# Side-chain swaps in an antibody against an HxlR family regulator

The starting design is an antibody Fv modelled against an HxlR family transcriptional regulator.

Target sequence: MKRSQVDGSDNKENISDSQEPYFGYTLSIISGKWKLLIIYYLIKYGTVRYNELQRLLGKITYKTLSSTLKEMQNDGLVHREEYPQIPPKVEYSLTEKGQSLWPIIQEMCQWGENNKEK

Starting design: VH: QVQLQQSGPRLVRPSQTLSLTCAISGDSISIDYAGGSWIRQSPSRGLEWLGRTKYRSRWRNDYAVSVKSRITVNPDTSRNQFTLQLNSVTPEDTALYYCARSPPGLESPGYDFAYWGQGTLVTVSS VL: QSALTQPASVSGSPGQSITISCTGTSSDVGFLIYYSWYQQHPDKAPKVLLYEGKPASSGVSSRFSGSKSGNTASLTISGLQAEDQADYHCSSLAVNQQLVFGGGTKLTVL

Backbone model:
Amino acid sequence: MKRSQVDGSDNKENISDSQEPYFGYTLSIISGKWKLLIIYYLIKYGTVRYNELQRLLGKITYKTLSSTLKEMQNDGLVHREEYPQIPPKVEYSLTEKGQSLWPIIQEMCQWGENNKEK
Amino acid sequence: QVQLQQSGPRLVRPSQTLSLTCAISGDSISIDYAGGSWIRQSPSRGLEWLGRTKYRSRWRNDYAVSVKSRITVNPDTSRNQFTLQLNSVTPEDTALYYCARSPPGLESPGYDFAYWGQGTLVTVSS
Amino acid sequence: QSALTQPASVSGSPGQSITISCTGTSSDVGFLIYYSWYQQHPDKAPKVLLYEGKPASSGVSSRFSGSKSGNTASLTISGLQAEDQADYHCSSLAVNQQLVFGGGTKLTVL
């Protein structure tokens, strides 16, 4: 459910707009340094082990990667699969929702190509 | 050094199952990301990727949407080979079938087919 | 037809440079993220030439080069030689781990 407006009038008395553009929602689930890069690598490789993903991302810390993946899982973007072997292996892949961000990533790449100088 | 050798029948009747085998020498089927794919070629359709199997903690399969309901690709680690089974074939499945394999490694996640079998022309007719 | 469009044929004379295009035509492959070029002589299996614009192996002649702009990848063959006469195929990753091939381009060396 969308938040009420907190301008100079009480939005509760004029609760008429649950049709806000969903830009704020999208921003909340893709914002940050790492989430779009994680999506890009999961598109490229399909299913990736935790340690491999950390290596692909480079300078990301264990704490940051773990918290980022947890957020993405809670937002329904990634699927986490644990294999109960010794030692246990944890792997990540995109959900259908996560894969649906692909056209947005393509437009970002196109914009970057058109606007990157030299 | 890596070689792929195909085997299987060249004539299959409509409604039956097309089965082909790809034997790998000089490399192990179990190497991460390398996997095995099946690709076919016909004059009307050109090259058409059908599906693959690859090992990432377990065997994982991806199949082309056009054949997903009819195809199975299986590894056989004891014989170092992988197979194609395509069920319920029709004359439109007549094609030159190739197996293919990519180099291992994270930089090449199975989409640059460096190794190809010799090809098997399969005719589907009664 | 295919989500990747190539010209059906291209021709050139020895010594010339030619370019073969490969354009993504659907949102499934639009901006080519993971793409390759293959050369195929008659009665032979395809041979990978380029992967993401770079030679797939040290055995690939430097006369083959690749570039990409937006949703179009280009294979350029410089110093055209008679043995370059072949079919050329592009491929790209698509959504849901699908791989697609272009329709192929027949190169004729005059």
């Amino acid at each position: 459910m969308k938040r009420s407006q907190v301008d100079g009038s009480d939005n509760k008395e004029n609760i008429s707009d649950s049709q806000e553009p969903y830009f704020g929602y999208t921003l909340s689930i893709i914002s940050g340094k790492w989430k779009l890069l994680i999506i890009y690598y999961l598109i490229k490789y399909g299913t990736v082990r935790y340690n491999e993903l950390q290596r692909l991302l480079g300078k990301i810390t264990y704490k940051t990667l773990s918290s980022t993946l947890k957020e993405m899982q809670n937002d329904g973007l990634v699927h986490r699969e644990e294999y109960p072997q010794i030692p246990p292996k944890v792997e990540y892949s995109l959900t259908e929702k996560g894969q649906s961000l692909w056209p947005i990533i393509q437009e970002m790449c196109q914009w970057g190509e058109n606007n990157k100088e030299k | 050094q890596v070689q792929l050798q195909q085997s299987g029948p060249r004539l299959v009747r409509p409604s039956q199952t097309l089965s082909l085998t790809c034997a790998i020498s000089g490399d192990s089927i179990s190497i991460d990301y390398a996997g095995g794919s099946w690709i076919r070629q016909s004059p009307s359709r050109g090259l058409e990727w059908l599906g693959r199997t690859k090992y990432r903690s377990r065997w994982r399969n991806d199949y082309a949407v056009s054949v997903k309901s009819r195809i199975t690709v299986n590894p056989d680690t004891s014989r170092n080979q992988f197979t194609l089974q395509l069920n319920s074939v029709t004359p439109e499945d007549t094609a030159l079938y190739y197996c293919a394999r990519s180099p291992p490694g994270l930089e090449s996640p199975g989409y640059d087919f460096a190794y190809w079998g010799q090809g098997t022309l399969v005719t589907v007719s009664s | 037809q295919s989500a990747l469009t190539q010209p059906a044929s291209v021709s050139g004379s020895p010594g010339q440079s030619i370019t073969i295009s490969c354009t993504g035509t659907s949102s499934d492959v639009g901006f080519l993220i993971y793409y390759s070029w293959y050369q195929q002589h008659p009665d032979k299996a395809p041979k990978v030439l380029l992967y993401e614009g770079k030679p797939a192996s040290s055995g690939v002649s430097s006369r083959f080069s690749g570039s990409k702009s937006g949703n179009t990848a280009s294979l350029t063959i410089s110093g055209l030689q008679a043995e370059d006469q072949a079919d050329y195929h592009c491929s790209s990753l698509a959504v849901n781990q699908q791989l697609v091939f272009g329709g192929g381009t027949k190169l004729t060396v005059l």

Binder residues carry H: (heavy chain) or L: (light chain), and target residues have no prefix. Numbering is sequential along each chain. All structures and binding outcomes are computational estimates, and none has been measured.

The heavy chain meets the target's strands through salt bridges: H:D32 with R49, H:R58 with E81, and H:R60 with E91. The light chain lies along helices, with L:I33 against Y40 and W102, L:Y34 against K44, and L:F31 against Q106 and C109.

Each candidate is compared with the template, meaning the best design so far.

## H:L106V

Problem: Where does H:L106V stand relative to the template in predicted binding?

Solution: About level. In CDR-H3, H:L106 only grazes Y45, E52 and R55, and the shorter valine makes no lasting contact. Elsewhere, L:K68 gains a hydrogen bond to Q110. Leucine seems to contribute little in this pose, and the template stays.

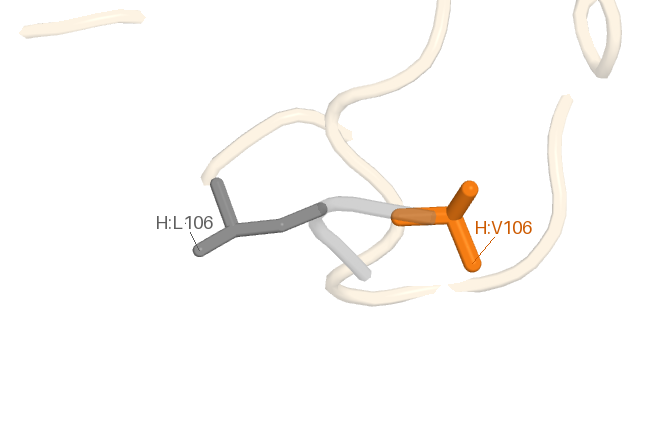
H:L106V with the old binder laid onto the new pose, old side chain gray and new orange; target residues, blue in close-ups, are too distant to appear. Only one of the repeated predictions is pictured each time, with dashes for its possible hydrogen bonds; only those that persist from model to model count as bonds in the text.

## H:Y33F

Problem: Is H:Y33F a predicted upgrade over the template?

Solution: No, it is a downgrade. H:Y33 in CDR-H1 lightly touches Y45, T47, V48 and E52. With phenylalanine, the binder cannot be placed reliably. Only the hydroxyl is removed, which suggests that it matters in this partly polar patch, though such faint contacts do not show how.

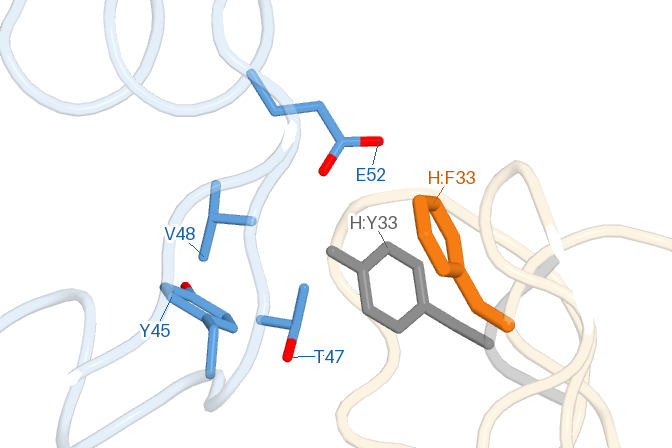
H:Y33F with target Y45, T47, V48 and E52.

## H:S57H

Problem: For modelled binding, is H:S57H an upgrade or a downgrade?

Solution: Neither; it is a sideways move. H:S57 in CDR-H2 rests against Y83 and hydrogen-bonds to E91. Histidine instead leans on R49 and hydrogen-bonds to E52. The exchange appears roughly even, and serine stays.

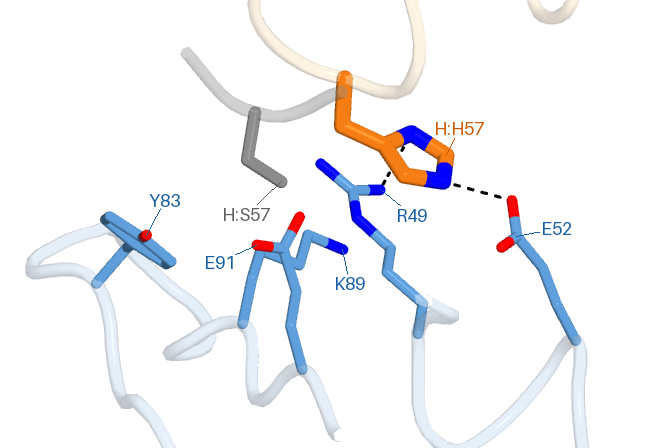
H:S57H with target R49, E52, Y83 and E91.

## L:I33W

Problem: What is the expected binding outcome of L:I33W?

Solution: Probably diminished binding. L:I33 in CDR-L1 nestles against the rings of Y40 and W102, whereas the tryptophan candidate has no dependable pose. Both side chains are hydrophobic, so the indole's bulk is the likelier difficulty.

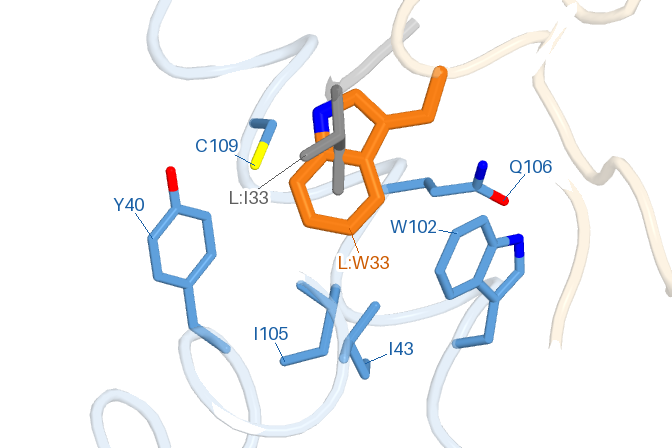
L:I33W with target Y40, I43, W102 and Q106.

## H:P109F

Problem: Where does H:P109F fall against the template in computed binding?

Solution: Behind it. H:P109 in CDR-H3 sits against Y45, and with phenylalanine the modelled complex becomes uncertain. Proline restricts the backbone, so the swap may loosen the loop, crowd Y45, or both.

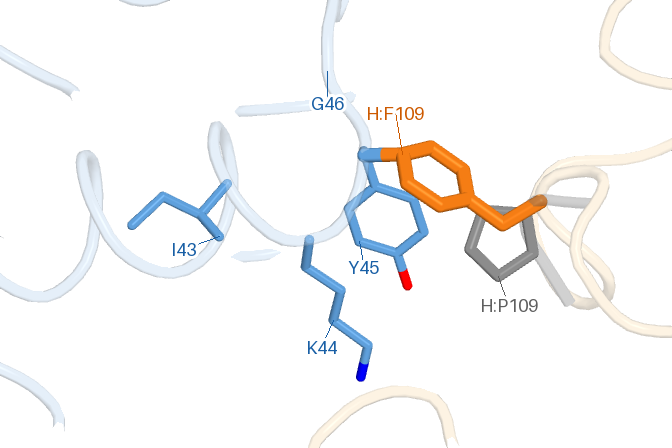
H:P109F with target I43, K44, Y45 and G46.

## L:G30A

Problem: Is L:G30A expected to be an upgrade for binding?

Solution: No, it is a sideways move. Glycine and alanine both just brush Q106 from CDR-L1. Elsewhere, H:L106 settles against Y45. The added methyl seems tolerated without being useful, and it is not kept.

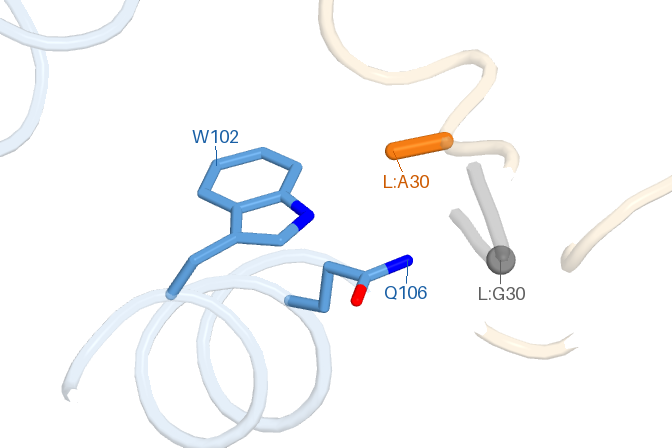
L:G30A with target W102 and Q106.

## H:S57K

Problem: Is H:S57K an upgrade or a downgrade in predicted binding?

Solution: A downgrade. Serine contacts Y83 and E91, while lysine leaves the binder without a convincing placement. Although lysine could in principle pair with E91, its long, positive side chain may fit poorly near R49, K89 and the arginines of its own loop. Histidine, tolerated here, is mostly neutral.

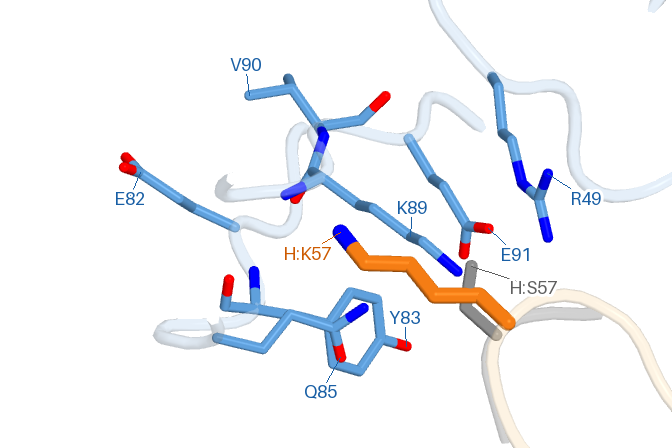
H:S57K laid onto the template's pose, with target R49, Y83, K89 and E91.

## L:L93D

Problem: What is L:L93D expected to do to binding?

Solution: Probably weaken it. L:L93 in CDR-L3 makes a hydrophobic contact with I43, and no trustworthy pose emerges for aspartate. Burying a carboxylate against isoleucine is plausibly costly, even with K44 nearby.

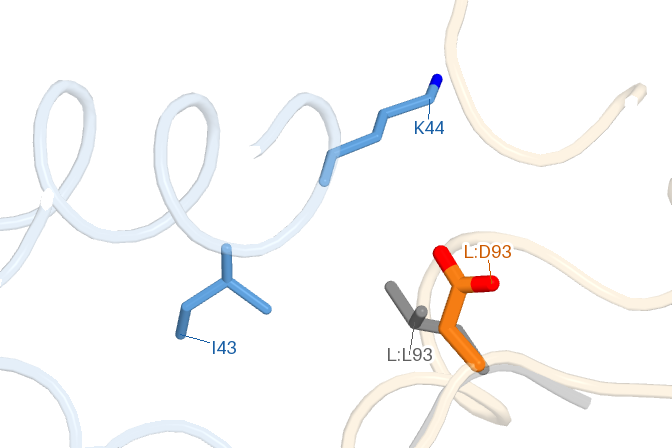
L:L93D laid onto the template's pose, with target I43 and K44.

## L:Y34F

Problem: Where does L:Y34F stand relative to the template in predicted binding?

Solution: Ahead of it. In CDR-L1, L:Y34 lies against K44. Phenylalanine keeps that contact and adds Y40 and W102, while H:L106 gains contact with Y45. Shedding the hydroxyl probably lets the ring sit more snugly among the target's aromatics. This candidate becomes the template.

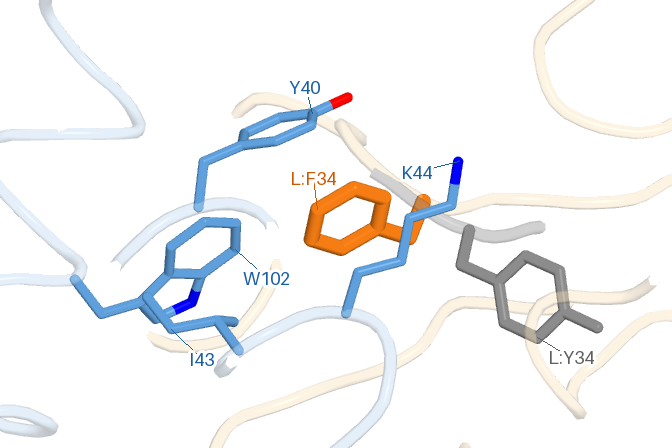
L:Y34F with target Y40, I43, K44 and W102.

## H:G110P

Problem: Is H:G110P a computed upgrade over the template?

Solution: Yes, it is an upgrade. H:G110 in CDR-H3 has no consistent target partner, whereas proline presses against Y45. Its ring supplies nonpolar surface and may also stiffen the loop.

Elsewhere, L:F34 picks up I43, L:S69 hydrogen-bonds to E113, and the L:N96 backbone bonds to Q99, while H:P109 loses a contact with K44. The template now carries L:Y34F and H:G110P.

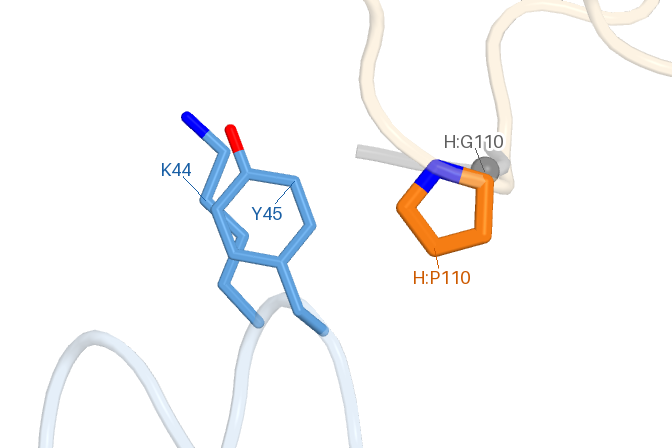
H:G110P with target K44 and Y45.

## L:F31V

Problem: For modelled binding, is L:F31V an upgrade or a downgrade?

Solution: Neither. L:F31 in CDR-L1 spans Q106, C109 and Q110, while the smaller valine reaches only Q106. The ring's extra contacts apparently add little. The template keeps phenylalanine.

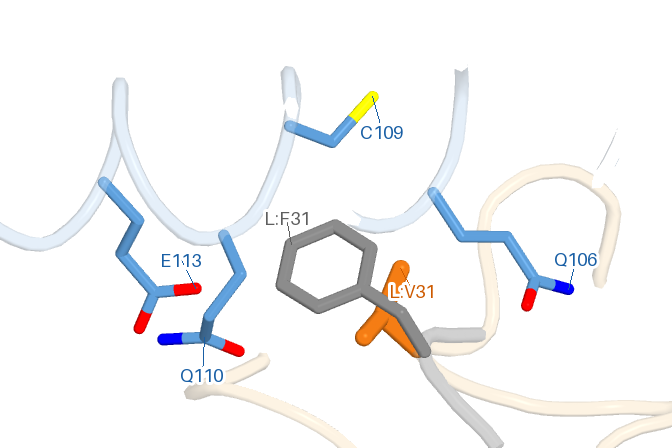
L:F31V with target Q106, C109, Q110 and E113.

## L:L93Y

Problem: What is the expected binding outcome of L:L93Y?

Solution: Probably unchanged binding. In the current template L:L93 rests on K44, and tyrosine does too. H:R56 and H:R60 gain contacts with T47, but H:K54 loses its bond to the Y45 backbone, H:R60 its salt bridge with E81, and H:L106 its contact with L56. Unlike aspartate, tyrosine preserves a large uncharged surface, which may explain the tolerance. Leucine stays.

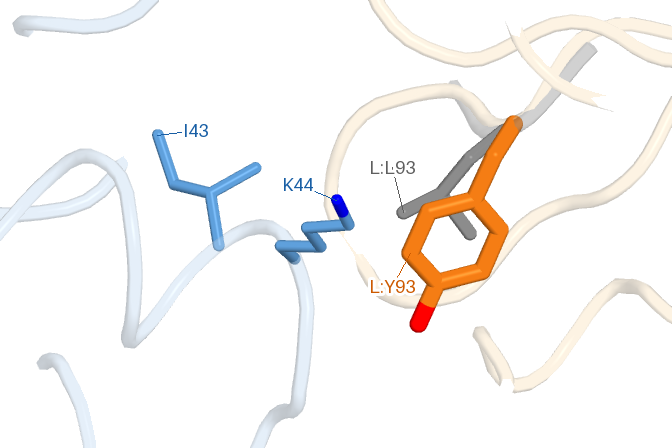
L:L93Y with target I43 and K44.

## H:S57N

Problem: How does H:S57N compare with the template in predicted binding?

Solution: It is about level. Asparagine keeps serine's partners, Y83 and E91, adding a hydrogen bond to R49 and contact with K89. However, H:D32 comes close to the similarly negative E52, and L:S69 loses its bond to E113. These effects may cancel, and the swap is not carried forward.

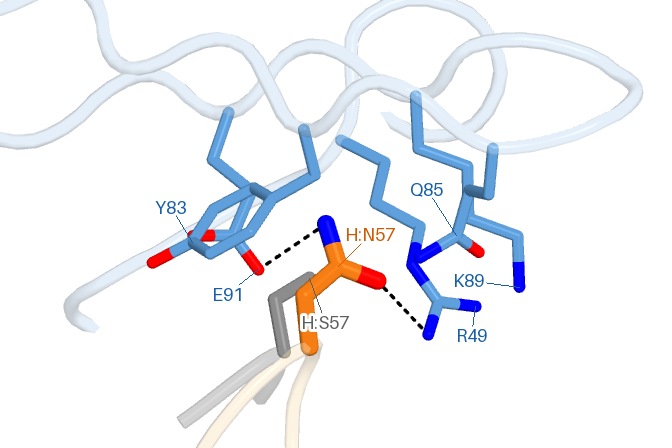
H:S57N with target R49, Y83, K89 and E91.

## H:R56T

Problem: Is H:R56T a predicted upgrade over the template?

Solution: Yes, it is. H:R56 in CDR-H2 forms salt bridges with E52 and E91 but lies against the positive R49. Threonine hydrogen-bonds to E91 and, through its backbone, to R49. H:Y33 gains a bond to the R49 backbone and the H:S57 backbone gains one to E91, while L:S69 loses its bond to E113. Relief of repulsion and the new hydrogen bonds plausibly outweigh the lost salt bridges. The swap is kept.

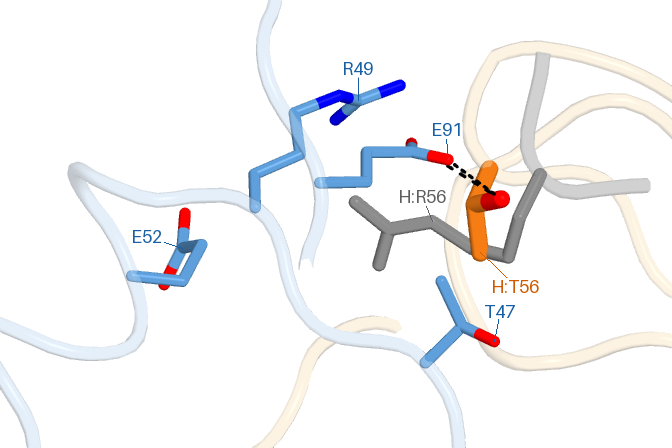
H:R56T with target T47, R49, E52 and E91.

## L:Y34F, H:G110P and H:R56T together

The best design in the series carries these three swaps. It ranks far above the start in predicted binding, and its interface is modelled with confidence.

Final design: VH: QVQLQQSGPRLVRPSQTLSLTCAISGDSISIDYAGGSWIRQSPSRGLEWLGRTKYTSRWRNDYAVSVKSRITVNPDTSRNQFTLQLNSVTPEDTALYYCARSPPGLESPPYDFAYWGQGTLVTVSS VL: QSALTQPASVSGSPGQSITISCTGTSSDVGFLIFYSWYQQHPDKAPKVLLYEGKPASSGVSSRFSGSKSGNTASLTISGLQAEDQADYHCSSLAVNQQLVFGGGTKLTVL

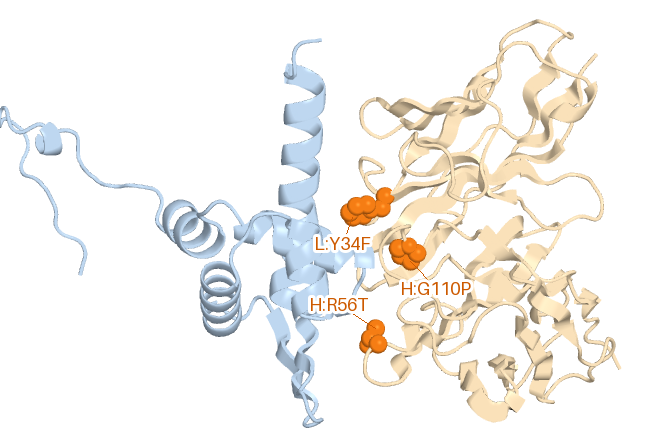
The whole final complex, target pale blue and binder pale orange, with side chains that differ from the start as orange spheres.

## What this target wants

On the helices, the predictions favor fitted nonpolar side chains: phenylalanine at L:34 against Y40, I43, K44 and W102, isoleucine at L:33, and prolines at H:109 and H:110 near Y45. L:93 accepts leucine or tyrosine, and L:31 phenylalanine or valine.

On the strands, they favor a polar network. H:D32 pairs with R49, while H:R58 and H:R60 between them engage E81, Y83 and E91. Small, neutral threonine suits H:56, tyrosine suits H:33, and H:57 accepts serine, histidine or asparagine.

The predictions argue against long, positive side chains at H:56 or H:57, aspartate at L:93, bulky aromatics at L:33 or H:109, and removal of the H:Y33 hydroxyl.